Client: What surface of the target does this antibody cover?

Consultant: A largely acidic patch of strands, loops and a helix on a 2Fe-2S iron-sulfur cluster binding domain-containing protein from a Saprospiraceae bacterium. Every structure and binding outcome here is a computed estimate, not a measurement.

Client: The target sequence is: MTKLIANLDGERIELDMPDNEKILYALLDEGYDPPFSCQAGSCSTCMAKLVDGKVSMDECYALTDEEVDAGYILTCQSRPLTDTVEVDYNV

The starting Fv, numbered sequentially along each chain, is: VH: QVQLVQSGAEVKKPGASVKVSCKVSGYTFTGLYIHWVRQAPGKGLEWMGGFNPGSGRAIYAQKFQGRVTMTEDTSTDTAYMELSSLRSEDTAVYYCATERAVYRKGQPPPPWGRGTLVTVSS VL: QSALTQPPSASGSPGQSVTISCTGTSSDVGYLEYLSWYQQHPGKAPKLMIYEVSKRPSGVPDRFSGSKSGNTASLTVSGLQAEDEADYYCSSYGDGGRYTVFGTGTKVTVL

Backbone model:
């Protein structure tokens, strides 16, 4: 299990998620309402900033190289690589 | 491309401390994890710990807990590793290496630093 | 902290193939898809030869290949040349992903 910390609409959410799960779906499965649309990496609706930890991102068509280098991720495409991951949707 | 430039060789006495630097260029410094790896003469690679300049958090290998400190200076994009209470067994080449906090499949990790020889002798 | 297990040595004649294993624990299986292989000549920093199990960075000849099965990754060096004599290390993530683990190292000798 991975500890996920998500800052969403001024709320700090903390939950345990499966290690091989996408961050977006972990939040949805726990009943939260993070933003999303395409879920395929072609839009930026599920974008968040990685504040702590490491993630692996499958598709990132909607992000520029500069955005990825600055730590922006598509949470519909991102799996945790560390025991703790913190993301911030206030971007 | 990411470049890592390490500080020069050092000679220290037992009980002293050493601080090795690793200047990073060619990438956003706060988007990297900085790893410190050492290699004693004739020995294998030994991971000492990792530091995230973006969060300011470090994780140290258990063997080095209490003796190692990893820090940074974001104004110069430089990472530091300080090892205290040096012993002769700490004689080694100390490498810095990086990886991206956001891993994109198909991107190779950047090259390592060239290493810093630290010799601990009386 | 865990280490990836490698044989301490391997050897082959010029033109032959050598395969080096790198075996993790059951807790490492989910991270082995990120496994890298490094080559190190004496007095030099390690050089990346393979990343993501089987991918070659630009400039690495195709006689270096990688694969995995279960908890074991393998590096194969075909068409051995004298310059391939070096130490080889595998590397991946440890428990929790924040730790980098290295293999115990394999010295390859070209006979």
């Amino acid at each position: 299990m991975t500890k996920l910390i998500a800052n969403l609409d001024g709320e700090r959410i903390e939950l345990d998620m499966p290690d091989n799960e996408k961050i977006l779906y972990a939040l949805l499965d726990e009943g939260y309402d993070p933003p999303f649309s395409c879920q395929a990496g072609s839009c930026s609706t599920c974008m968040a900033k990685l504040v702590d930890g490491k993630v692996s991102m499958d598709e990132c068509y909607a992000l520029t190289d500069e955005e990825v280098d600055a730590g922006y991720i598509l949470t519909c495409q991102s799996r945790p690589l560390t025991d703790t991951v913190e993301v911030d949707y206030n971007v | 491309q990411v470049q890592l430039v390490q500080s020069g060789a050092e000679v220290k006495k037992p009980g002293a401390s050493v601080k090795v630097s690793c200047k990073v260029s060619g990438y956003t410094f706060t988007g990297l994890y900085i790893h410190w790896v050492r290699q004693a003469p004739g020995k294998g690679l030994e991971w000492m710990g990792g530091f995230n300049p973006g969060s300011g958090r470090a994780i140290y290998a258990q063997k080095f807990q209490g003796r190692v400190t990893m820090t940074e200076d974001t104004s110069t994009d430089t990472a530091y590793m300080e090892l205290s209470s040096l012993r002769s067994e700490d004689t080694a080449v100390y490498y810095c290496a990086t990886e991206r906090a956001v891993y994109r499949k198909g991107q190779p990790p950047p090259p390592w630093g060239r290493g810093t020889l630290v010799t601990v002798s009386s | 902290q865990s280490a990836l297990t490698q044989p301490p040595s391997a050897s082959g004649s010029p033109g032959q193939s050598v395969t080096i294993s790198c075996t993790g624990t059951s807790s490492d299986v989910g991270y082995l898809e990120y496994l890298s292989w490094y080559q190190q000549h004496p007095g030099k920093a390690p050089k990346l030869m393979i990343y993501e199990v089987s991918k070659r960075p630009s400039g690495v000849p195709d006689r270096f290949s990688g694969s995995k099965s279960g908890n074991t990754a393998s590096l194969t060096v075909s068409g051995l040349q004298a310059e391939d004599e070096a130490d080889y290390y595998c590397s991946s993530y440890g428990d929790g992903g924040r730790y980098t683990v290295f293999g115990t190292g394999t010295k390859v000798t070209v006979l």

What does heavy-chain G54N do?

Consultant: Gly54, in CDR-H2, has no lasting contact with the target. The mutant is a better predicted binder and becomes the baseline. Asparagine hydrogen-bonds to the backbone of target Leu50, probably providing an attachment that glycine cannot.

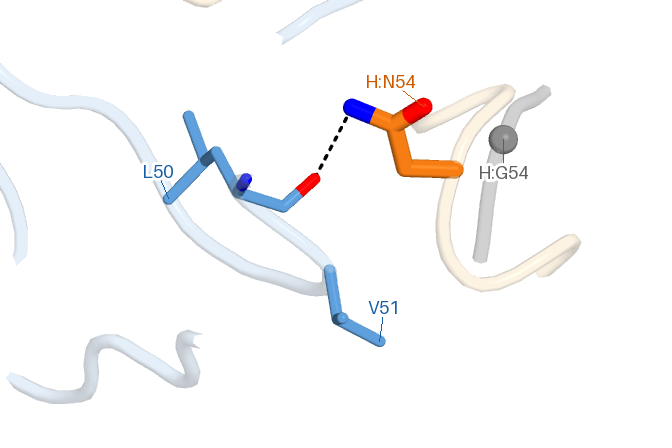
Heavy-chain G54N near target Leu50 and Val51, with the old side chain gray, the new one orange and target residues blue. These views use one predicted model apiece and draw its polar contacts as dashes; the text counts only contacts that most of the models share.

Client: And heavy-chain K105R, in CDR-H3?

Consultant: Lys105 lies near the like charge of target Arg79, and in the starting design pairs with target Asp58. Predicted binding is about the same, so the baseline stays. Arginine salt-bridges to target Asp58 and hydrogen-bonds with target Ser56 and Met57, but remains near Arg79. Either basic residue seems to serve.

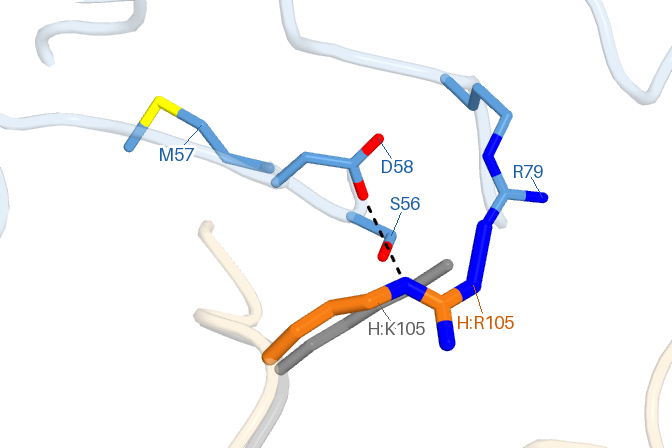
Heavy-chain K105R with target Ser56, Met57, Asp58 and Arg79.

Client: What about heavy-chain R100P?

Consultant: Arg100, also in CDR-H3, makes no consistent target contact. The replacement is computed to be favorable and is kept. Proline makes none either, though heavy-chain Val102 gains contact with target Val55 and heavy-chain Tyr103 leaves target Leu81. Proline may stiffen the loop in a useful shape, but the contacts alone don't explain the gain.

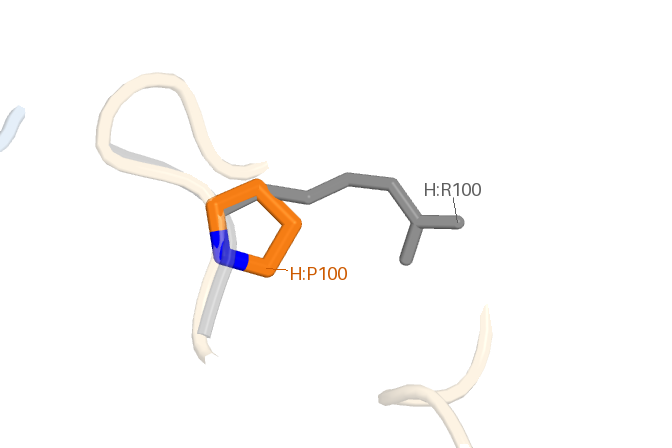
Heavy-chain R100P, with no target residue near enough to draw.

Client: How does heavy-chain N52H + R104K fare?

Consultant: Asn52, in CDR-H2, grazes target Asp52. Arg104, in CDR-H3, salt-bridges to Asp65 and Asp69 and rests against Val68 on the target helix. This mutant is a poorer predicted binder and is dropped. His52 only brushes target Gly53, while Lys104 keeps target Asp65 and Val68 and adds Cys60, but loses Asp69. Hydrogen bonds from CDR-L3 also disappear. Lysine may span the aspartates less well than arginine's broad tip, though either replacement could be responsible.

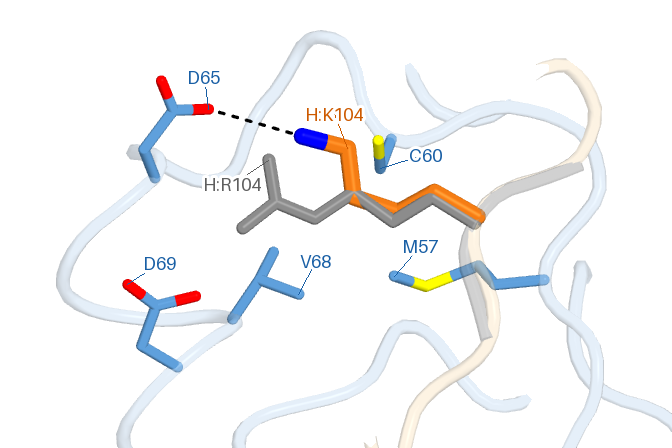
Heavy-chain R104K with target Cys60, Asp65, Val68 and Asp69.

Client: What about heavy-chain K105R + light-chain G30R?

Consultant: In this baseline, Lys105 pairs with target Asp58 and bonds to the backbone of target Met57. Gly30, in CDR-L1, has no regular partner. The pair is predicted to stabilize the complex, and both replacements carry forward. Arg105 still touches both target residues, without the salt bridge. Arg30 salt-bridges to target Asp19 and hydrogen-bonds to the backbone of target Pro80, while light-chain Tyr31 gains a bond to target Leu81. Since K105R alone is neutral on the earlier baseline, Arg30 reaching an acidic loop is the likelier cause.

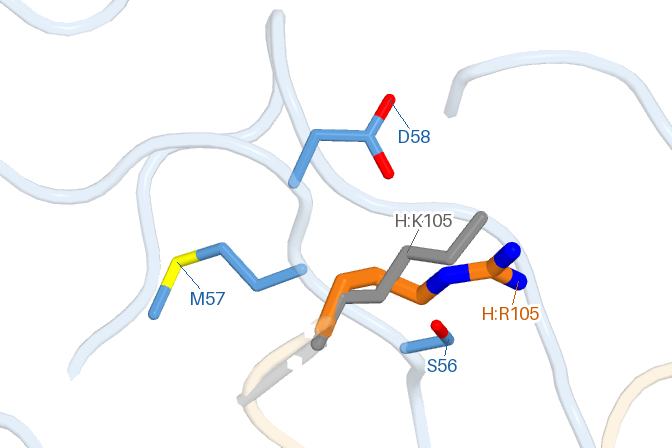
Heavy-chain K105R with target Ser56, Met57 and Asp58.

Client: And light-chain R30N, replacing that partner of target Asp19 and Pro80?

Consultant: It is expected to be a weaker binder, so arginine stays. Asparagine hardly reaches Asp19 and loses the Pro80 bond, suggesting that length and positive charge both help here.

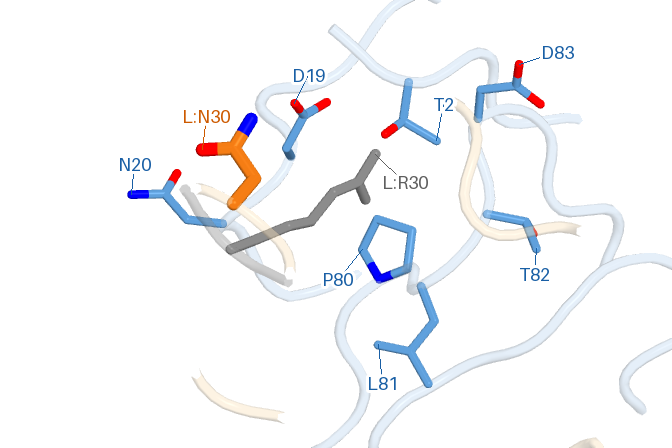
Light-chain R30N with target Asp19, Pro80 and Leu81.

Client: What happens with heavy-chain R104P + light-chain G96D?

Consultant: Arg104 holds target Asp65, Val68 and Asp69, and Gly96, in CDR-L3, bonds backbone to backbone with target Asp83. The mutant is a far poorer predicted binder and is discarded. Pro104 gives up the helix and only skims target Met57. Asp96 keeps the backbone bond, but light-chain Arg98 loses its salt bridge to target Asp83. Lost helix contacts, a constrained backbone and added negative charge beside an acidic loop could all contribute.

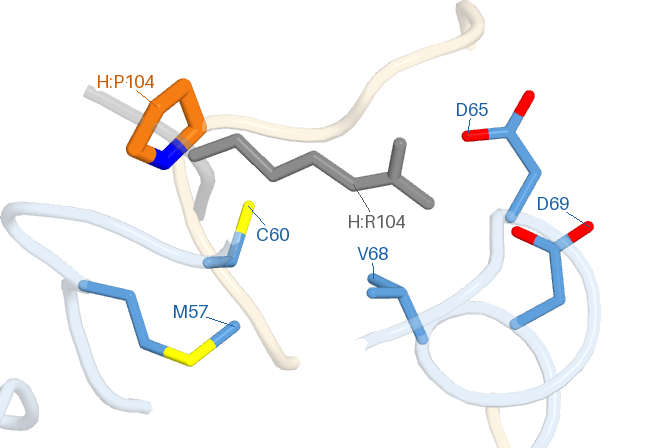
Heavy-chain R104P with target Met57, Asp65, Val68 and Asp69.

Client: What does heavy-chain Y103F do?

Consultant: Tyr103 pairs its backbone with those of target Val55 and Met57. The replacement is computed to be unfavorable and is not kept. Phenylalanine preserves those bonds and touches target Leu81, while light-chain Tyr31 stops resting against that leucine and heavy-chain Arg105 leaves target Asp58. The hydroxyl has no evident target partner, so the cost may be indirect.

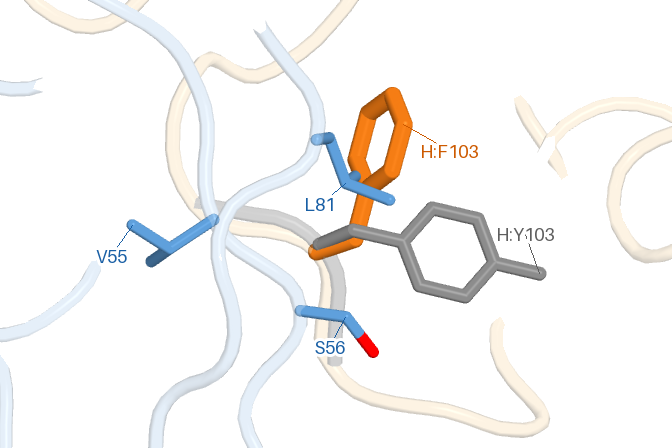
Heavy-chain Y103F with target Val55, Ser56 and Leu81.

Client: And heavy-chain Y33W + light-chain Y34F?

Consultant: Tyr33, in CDR-H1, hydrogen-bonds to the backbone of target Gly53 and lies against target Lys54. Tyr34, in CDR-L1, hydrogen-bonds to target Ser56 and touches target Leu81. Predicted binding is essentially unchanged, and the baseline stands. Both new rings keep their neighbors but lose the hydrogen bonds, so aromatic contact may matter more than the hydroxyls.

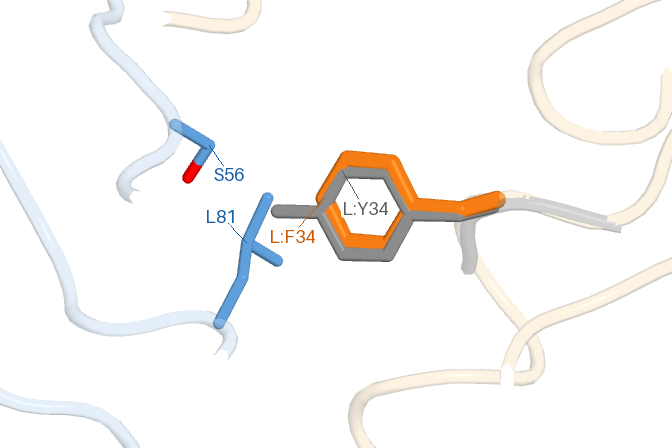
Light-chain Y34F with target Ser56 and Leu81.

Client: How about heavy-chain Y103F + light-chain G97D?

Consultant: Tyr103 pairs with the target strand, and the backbone of Gly97, in CDR-L3, bonds to target Lys54. The combination is predicted to destabilize the complex and is dropped. Phe103 keeps the pairing and touches target Lys54 and Leu81. Asp97 loses the Lys54 bond and sits near target Asp52. Repulsion is plausible, but Y103F is unfavorable alone, so the aspartate's share is unclear.

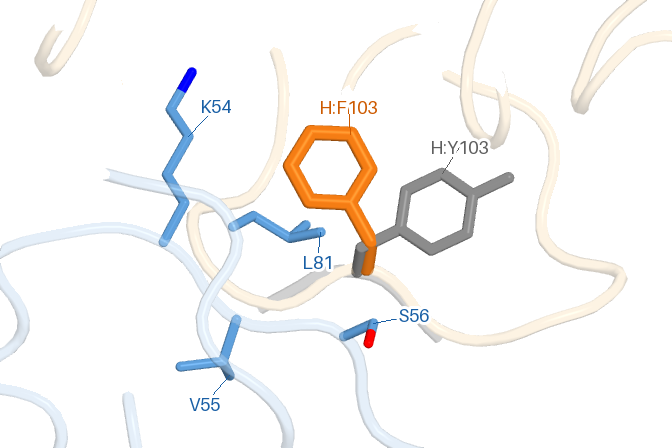
Heavy-chain Y103F with target Lys54, Val55, Ser56 and Leu81.

Client: What about heavy-chain R105S?

Consultant: Arg105 lies against target Asp58 and bonds to the backbone of target Met57. The mutant is expected to be a weaker binder and is set aside. Serine retains only the backbone bond. With lysine and arginine performing alike, this position seems to prefer a long basic side chain that reaches Asp58.

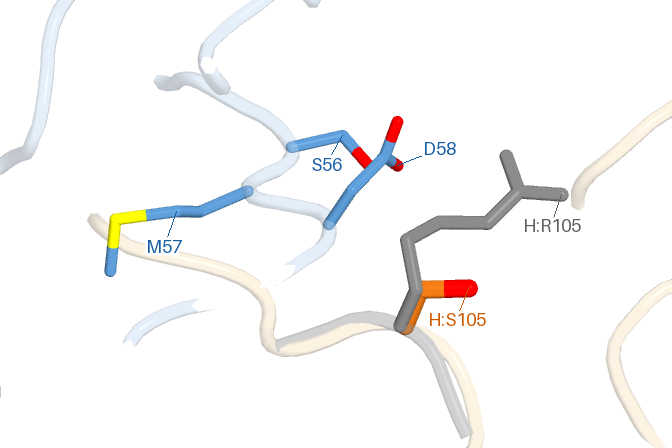
Heavy-chain R105S with target Ser56, Met57 and Asp58.

Client: And light-chain R98Q, in CDR-L3?

Consultant: Arg98 salt-bridges to target Asp83, touches target Thr82 and bonds to the backbone of target Thr84. The replacement is computed to be neutral, leaving the baseline in place. Glutamine merely grazes target Lys54 and Thr82, but light-chain Arg30 picks up the Asp83 salt bridge, which may compensate.

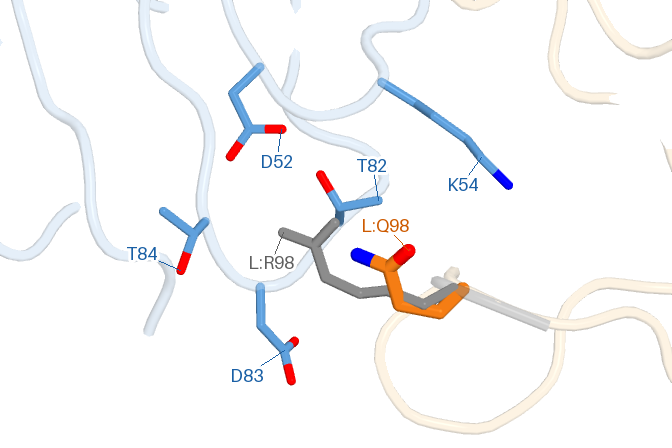
Light-chain R98Q with target Lys54, Thr82, Asp83 and Thr84.

Client: How does heavy-chain R104G + light-chain Y93A fare?

Consultant: Arg104 engages the target helix, and Tyr93, in CDR-L3, rests against target Leu81. The mutant is a poorer predicted binder and is not kept. Gly104 only brushes target Met57, and Ala93 loses touch with the target. New bonds from CDR-H1 and CDR-H2 apparently fail to make up for this, though the cost cannot be assigned to either replacement alone.

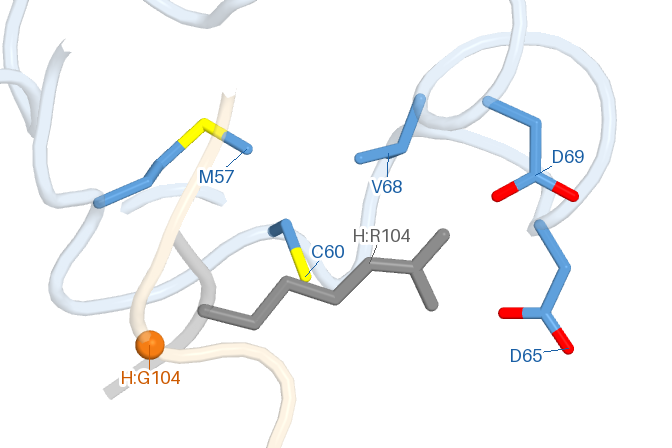
Heavy-chain R104G with target Met57, Asp65, Val68 and Asp69.

Client: What happens with light-chain R30N + Y31G?

Consultant: Arg30 holds target Asp19 and Pro80, while Tyr31 touches target Leu81 and bonds to its backbone. The pair is computed to be unfavorable and is dropped. Asn30 bonds to the backbones of target Pro80 and Leu81, but Gly31 has no lasting contact and the Asp19 salt bridge is gone. R30N is unfavorable by itself, so the missing ring need not be the cause.

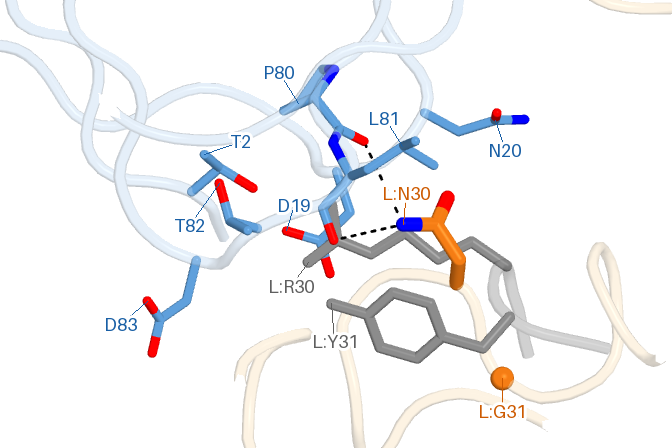
Light-chain R30N + Y31G with target Asp19, Pro80, Leu81 and Thr82.

Client: And heavy-chain Y27R + light-chain Y31A?

Consultant: Tyr27, in CDR-H1, touches and hydrogen-bonds to target Asp69, and Tyr31 sits against target Leu81. Predicted binding is about level, so the baseline remains. Arg27 salt-bridges to Asp69 and bonds to its backbone. Ala31 loses Leu81, which light-chain Arg30 now touches. Both replacements may be tolerated, or a gain may cancel a loss.

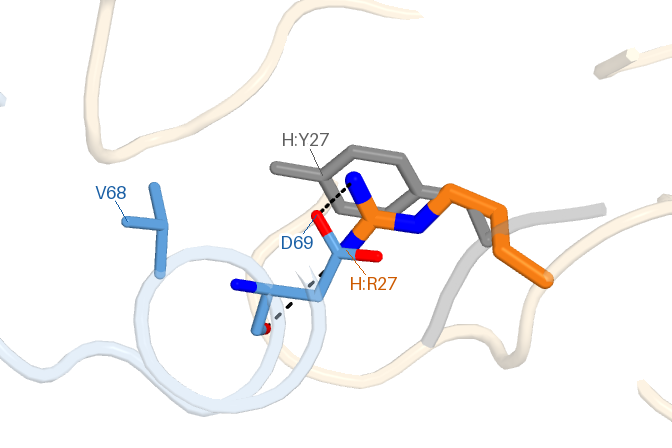
Heavy-chain Y27R with target Val68 and Asp69.

Client: Which design comes out best overall?

Consultant: The one carrying heavy-chain G54N + R100P + K105R and light-chain G30R. It is a far better predicted binder than the start, with a confidently modelled interface.

Its sequence is: VH: QVQLVQSGAEVKKPGASVKVSCKVSGYTFTGLYIHWVRQAPGKGLEWMGGFNPNSGRAIYAQKFQGRVTMTEDTSTDTAYMELSSLRSEDTAVYYCATEPAVYRRGQPPPPWGRGTLVTVSS VL: QSALTQPPSASGSPGQSVTISCTGTSSDVRYLEYLSWYQQHPGKAPKLMIYEVSKRPSGVPDRFSGSKSGNTASLTVSGLQAEDEADYYCSSYGDGGRYTVFGTGTKVTVL

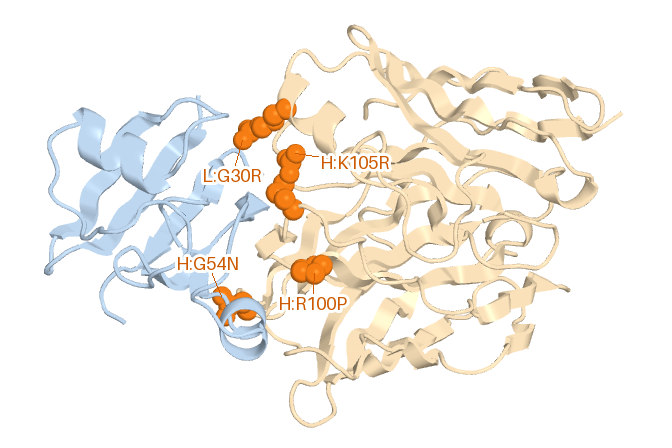
The whole final complex, with the target pale blue, the binder pale orange and side chains that differ from the start as orange spheres.

Client: So what does this target want from a binder?

Consultant: The predictions favor a CDR-H3 whose backbone pairs with target Val55 and Met57, with heavy-chain Val102 against the hydrophobic patch that includes target Val68 and Ile73. In the heavy chain, they favor proline at 100, tyrosine at 103, a long basic residue at 105, asparagine at 54 and probably arginine at 104 against the acidic helix. Heavy-chain Glu99 pairs with target Lys54, though neither it nor Val102 is varied. In the light chain, they favor arginine at 30, reaching target Asp19.

There appears to be latitude at light-chain 98 and, judging from paired replacements, at heavy-chain 27 and 33 and light-chain 31 and 34. The predictions argue against short neutral residues at light-chain 30 or heavy-chain 105, and against phenylalanine at heavy-chain 103. Less certainly, because those replacements come only in pairs, they discourage giving up heavy-chain Arg104 or adding aspartate at light-chain 96 or 97 beside this already acidic surface.